Student: The surface this nanobody covers is a helix face and a neighbouring strand on a DUF1659 domain-containing protein from Paenibacillus.

The target sequence is: MKTIYENYRGFKIHKDDSTYKAIQADQIMFAQSPLSEVLDSIDHYIDVTESTNTAHLTSTLPQN

The starting nanobody, numbered sequentially along its chain, is: EVQLLESGGGEVQPGGSLRLSCAASHMTGIIIEMSWYRQAPGKQREWVSTIFGDGYTNYAESVKGRFTISRDNAKNTLYLQMSSLRAEDTAVYYCATLIRDLEDPYDTLQNYWGQGTLVTVKP

Structure prediction before any mutation:
């Protein structure tokens, strides 16, 4: 087992044999090969979760 | 609250096929993803496949090319079509969903799990 990323957008990524495992909160959320598929899955997960987030629609102060 | 009910498990010969279903009821938010997991006796739970709310799908390397995840949005039902089954596919299969509760001011994500359905691949 080899750690590839300690923190890729909130995920830890380990290589185990020929498979890359994306771990969040001590749970394996994706186990794919090659690495680019795991990164794509993480990127998509984040894109979907952020596209449904409505909590920031009412800000009254500018943010730079 | 969201309830998930799996069905379609059973006994099958190696090389056989099964289709699992997961009926979802009382859905009250935005579906981020729906997934299949499996757990063989004495082993850790293993991720199998996910379909995201926008329709994107992915698969564990161990099942790629043999399993197909799909969803019927009108029926709120998740499917897993399994083919070319092997002994190592024997497990209890679980349906799970991650939902964003739109009525929560903190925009909380909630996980729900079904009870599982047993798939046994026998010689």

How do they meet?

Tutor: Structures and outcomes here are all computed, with each effect judged from a predicted interface and nothing measured in a lab. The binder's CDR loops lie mainly along the target helix, from Ser41 to Asn53. Its framework residues Tyr37 and Trp47 meet the target strand, Gln27 to Gln32. We compare each variant with the parent, the best design so far.

Student: What does I30Y+D54G do?

Tutor: It is predicted to weaken binding greatly. In the parent, Ile30 in CDR1 rests against target Thr52, and Asp54 in CDR2 hydrogen-bonds to target His44. The variant cannot be placed reliably, and this pair alone cannot tell us which change is responsible.

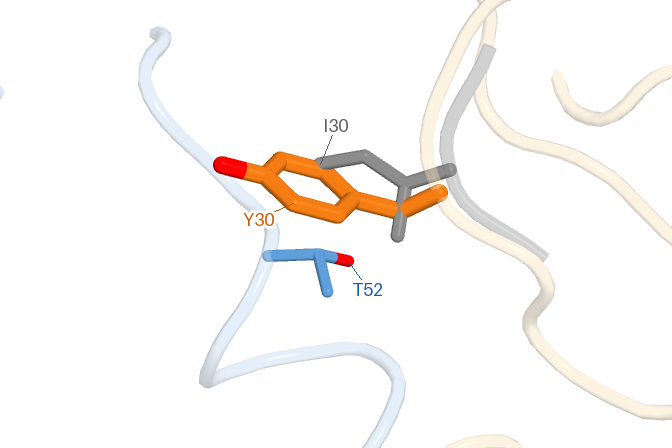
I30Y beside target Thr52, overlaid on the parent's pose, with the old side chain gray, the new one orange and target residues blue. Throughout, dashed lines are the polar contacts of just the one model drawn; the text goes by what most predictions agree on, which may be fewer bonds.

Student: And D54S alone?

Tutor: That is computed to be strongly unfavorable. Asp54 both touches and hydrogen-bonds to target His44, while serine leaves no dependable binding geometry. Being shorter and uncharged, serine probably cannot stand in for the carboxylate at the histidine ring.

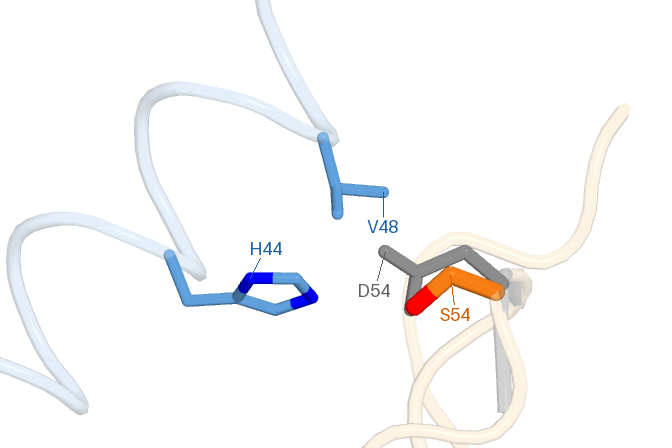
D54S overlaid on the parent's pose, near target His44 and Val48.

Student: What about R100I in CDR3?

Tutor: It is predicted to diminish binding. Arg100 hydrogen-bonds to the target's Thr52 and Thr49 backbone, and lies against Thr52 and Asn53. Isoleucine lacks that reach and those donors, but its placement is too uncertain to say which loss matters.

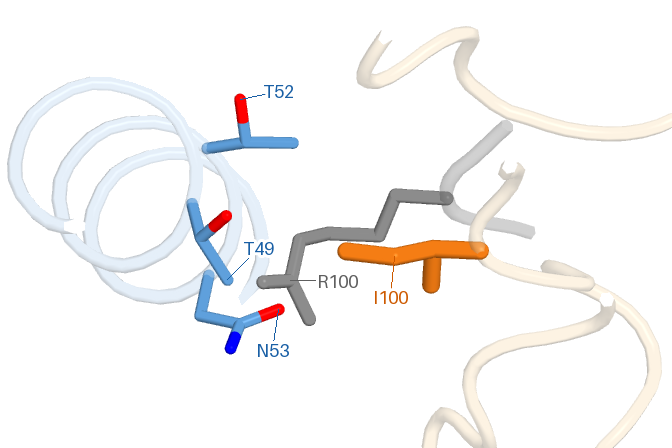
R100I with target Thr49, Thr52 and Asn53.

Student: How does L98I fare?

Tutor: It is predicted to boost binding greatly, and becomes the parent. Either side chain at this CDR3 position touches target Tyr45. Now the binder's Ile32 and Glu33 also reach Tyr45, and its Trp113 meets target Gln27, while its Glu61 leaves target Ser33. Branching closer to the backbone may settle the loops around the tyrosine.

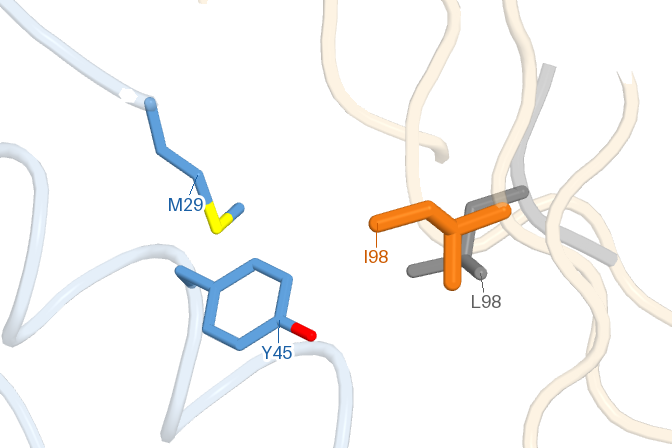
L98I with target Met29 and Tyr45.

Student: What happens with N58I?

Tutor: The change is predicted to strengthen binding, so it is kept alongside L98I. Asn58 in CDR2 touches target Phe30 and hydrogen-bonds to target Ser41. Isoleucine retains only the ring contact, suggesting that nonpolar surface is worth more here than the bond. Meanwhile, binder Ile98 shifts from target Tyr45 to Met29, and the Trp113 contact disappears.

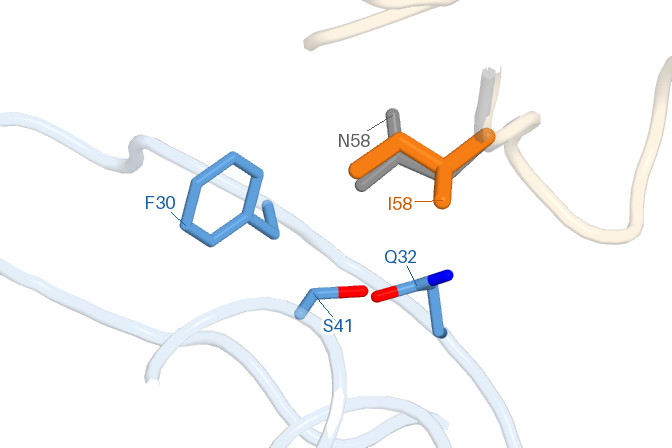
N58I with target Phe30, Gln32 and Ser41.

Student: And F52M, also in CDR2?

Tutor: It is predicted to be harmless, without a gain, so the parent stays. Both residues nestle against target Phe30, His44 and Tyr45, and binder Ile32 adds a contact with target Thr49. A flexible hydrophobic chain apparently fills this space as well as a ring.

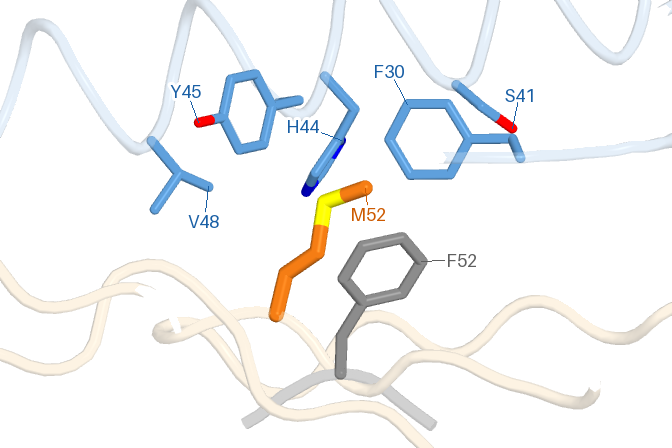
F52M among target Phe30, His44 and Tyr45.

Student: What does D54Y do?

Tutor: It is predicted to destabilize the complex severely. No trustworthy arrangement emerges to replace the one with aspartate bonded to target His44. Since both small and large replacements fare badly, the short acidic side chain itself seems important.

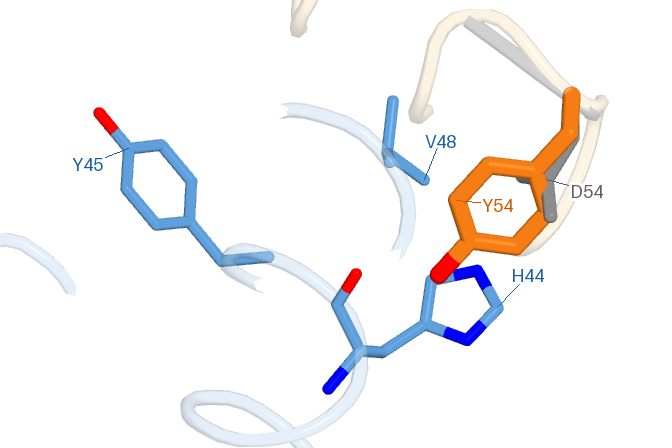
D54Y overlaid on the parent's pose, near target His44, Tyr45 and Val48.

Student: How about N111F?

Tutor: Its computed effect is neutral. Asn111 in CDR3 only grazes target Gln27, whereas phenylalanine sits against it. A ring beside this polar side chain seems to add little, and asparagine stays.

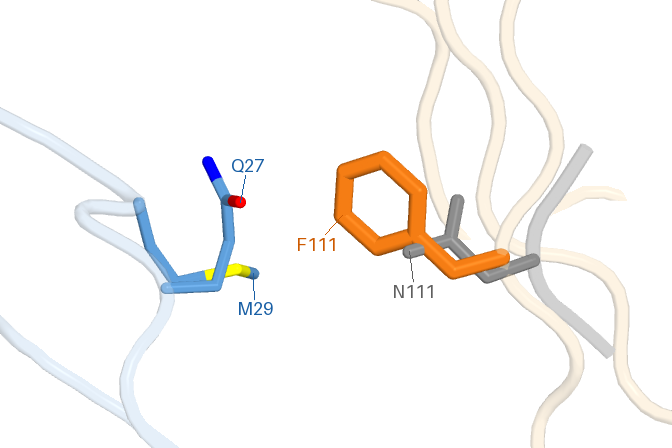
N111F with target Gln27 and Met29.

Student: What comes of E33L+I58V?

Tutor: The pair is predicted to stabilize the complex and gives the new parent. Leu33 in CDR1 touches target Tyr45, as glutamate does, and Val58 keeps isoleucine's contact with target Phe30. Binder Thr50 now reaches Phe30 too, and binder Phe52 meets target Val48. Removing a charge beside an aromatic ring may help, as may the room valine leaves, but neither change can be credited separately.

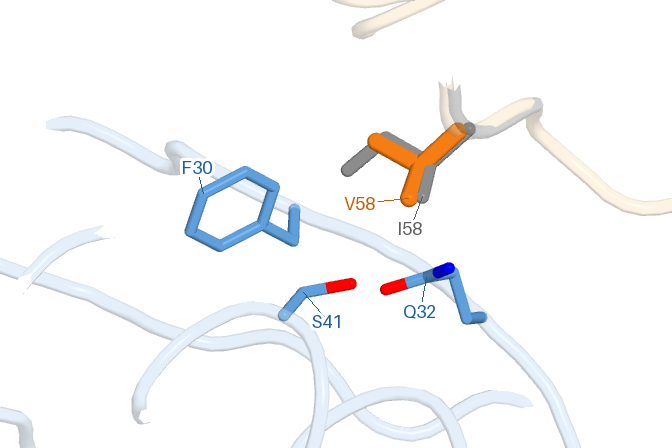
I58V with target Phe30, Gln32 and Ser41.

Student: And Y56E on that parent?

Tutor: Predicted binding is about the same. Glutamate lies against target His44 just as tyrosine does, so this CDR2 contact seems not to need a ring. Binder Leu109 gains a contact with target Thr49, while binder Phe52 loses Val48.

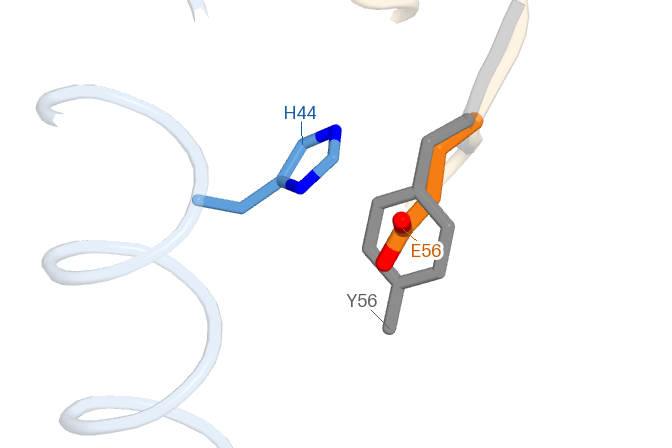
Y56E beside target His44.

Student: What does F52M do in this background?

Tutor: Again it is predicted to be harmless. Methionine preserves the contacts with target Phe30, His44, Tyr45 and Val48. A hydrogen bond also appears between binder Asp107 and target Asn53, with no evident benefit.

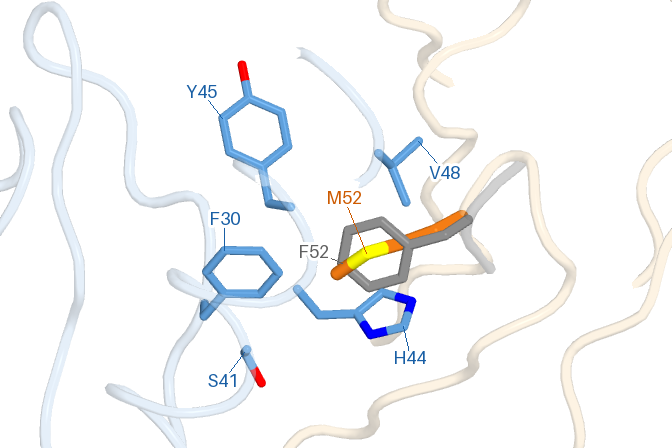
F52M with target Phe30, His44, Tyr45 and Val48.

Student: And F52M+L102I?

Tutor: Together they are computed to be neutral. Met52 holds target Phe30, His44 and Tyr45, though not Val48. Position 102 in CDR3 makes no consistent target contact with either residue, which may explain its tolerance.

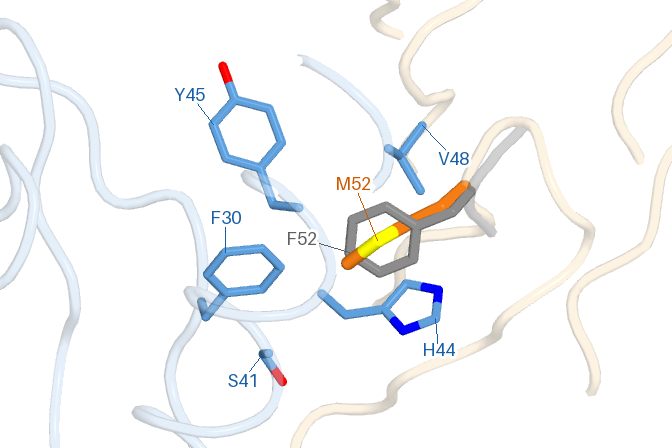
F52M, from F52M+L102I, near target Phe30, His44, Tyr45 and Val48.

Student: How does R100L compare?

Tutor: It is predicted neither to strengthen nor to weaken binding. Leucine gives up arginine's hydrogen bonds but still leans on target Thr52 and Asn53, and binder Leu109 picks up target Thr49. Those bonds therefore look dispensable here. Isoleucine's poorer result could reflect its shape or its different parent.

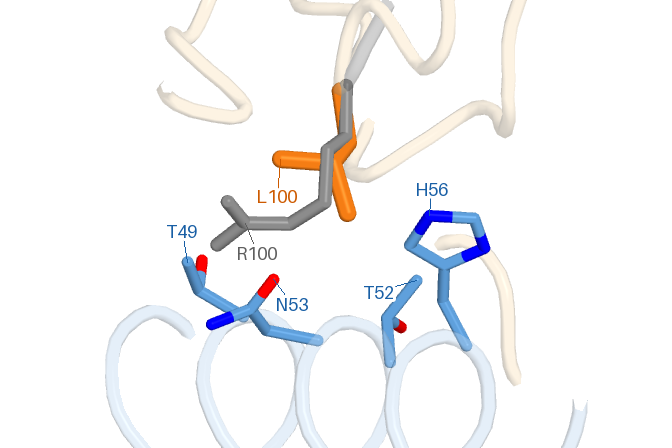
R100L with target Thr49, Thr52, Asn53 and His56.

Student: What about Y56P?

Tutor: Proline is predicted to be harmless. It keeps tyrosine's contact with target His44, and the loop seems to accept its restricted backbone. As with glutamate, binder Leu109 reaches target Thr49 and binder Phe52 lets go of Val48.

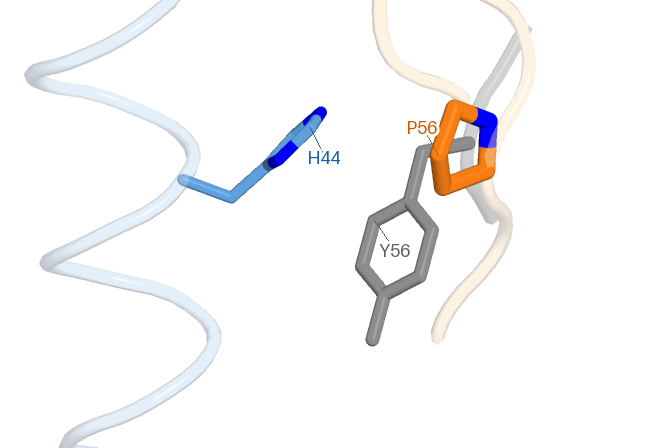
Y56P beside target His44.

Student: What is the effect of D107T+N111D?

Tutor: Modelled binding hardly moves. Thr107 hydrogen-bonds to target Asn53, which aspartate only brushes, but Asp111 loses the bond that Asn111 makes to target Gln27 in this parent. Binder Trp113 now touches Gln27, and binder Ile98 leaves target Met29. The gains and losses may cancel.

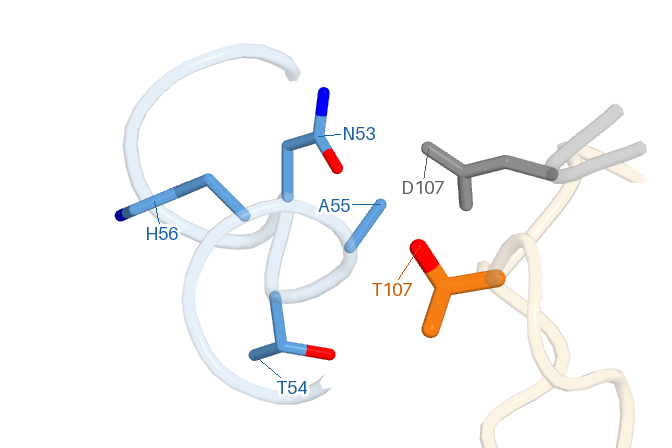
D107T with target Asn53, Thr54, Ala55 and His56.

Student: And I98T+D107G?

Tutor: This pair is computed to be neither favorable nor unfavorable. Neither new residue keeps a steady hold on the target, so Ile98's contact with Met29 and Asp107's faint one with Asn53 go. At target Gln27, binder Asn111 loses its bond and Trp113 moves in. Threonine branches near the backbone like isoleucine, so shape may matter more at 98 than direct contact.

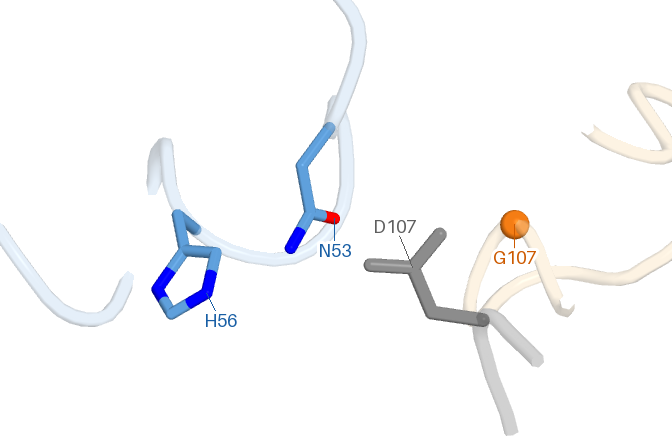
D107G with target Asn53 and His56.

Student: What about Y59R+R100K?

Tutor: It is predicted to be harmless, and the parent is unchanged. Either residue at 59 merely skims target Gln32. Lysine, long and positive like arginine, keeps the hydrogen bonds to the target's Thr52 and Thr49 backbone and adds one to Asn53. Binder Leu109 also meets Thr49.

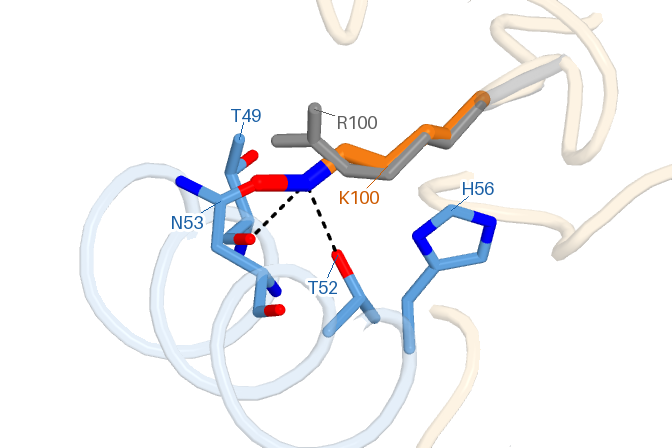
R100K with target Thr49, Thr52, Asn53 and His56.

Student: And F52R?

Tutor: It is predicted to be very harmful. Phe52 sits among target Phe30, His44, Tyr45 and Val48, and with arginine the binder finds no reliable position. Given that methionine is tolerated, the likely problem is burying a charge in this largely nonpolar patch.

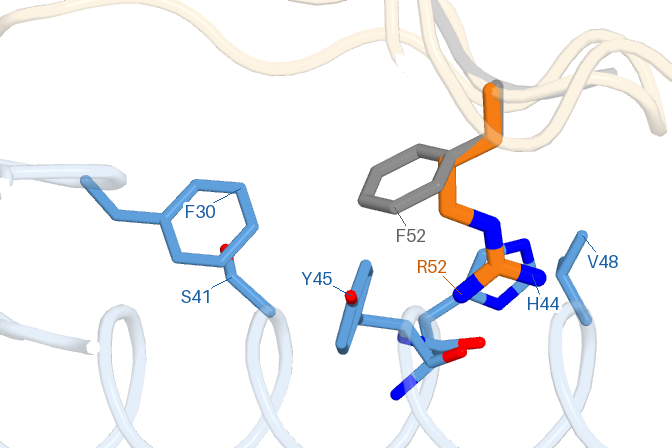
F52R overlaid on the parent's pose, among target Phe30, His44, Tyr45 and Val48.

Student: Which design comes out best overall?

Tutor: The one carrying E33L+N58V+L98I relative to the start. Its predicted binding is far stronger, and its interface is modelled with confidence.

Its sequence is: EVQLLESGGGEVQPGGSLRLSCAASHMTGIIILMSWYRQAPGKQREWVSTIFGDGYTVYAESVKGRFTISRDNAKNTLYLQMSSLRAEDTAVYYCATIIRDLEDPYDTLQNYWGQGTLVTVKP

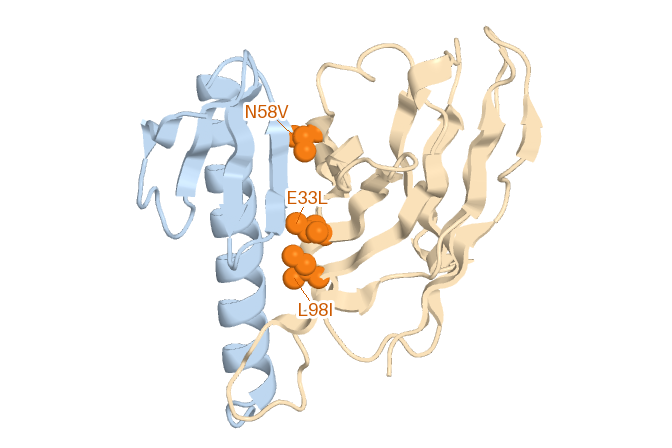
The final complex, with the target pale blue, the binder pale orange and side chains that differ from the start as orange spheres.

Student: So what does this target want from a binder?

Tutor: The predictions favor nonpolar cover for the target's Phe30 and Tyr45. On the binder, that means phenylalanine or methionine at 52 and a branched hydrophobic residue at 58, best as valine together with Leu33. They also favor isoleucine over leucine at 98, and aspartate at 54 facing target His44.

The modelled framework adds Tyr37 and Trp47 along the target strand and a salt bridge from Lys64 to target Glu37, though no variant tests these. Binder positions 56, 59, 102, 107 and 111 appear tolerant, and 100 accepts arginine, lysine or leucine against target Thr52. The predictions argue against replacing Asp54 or putting arginine at 52, and for caution with isoleucine at 100.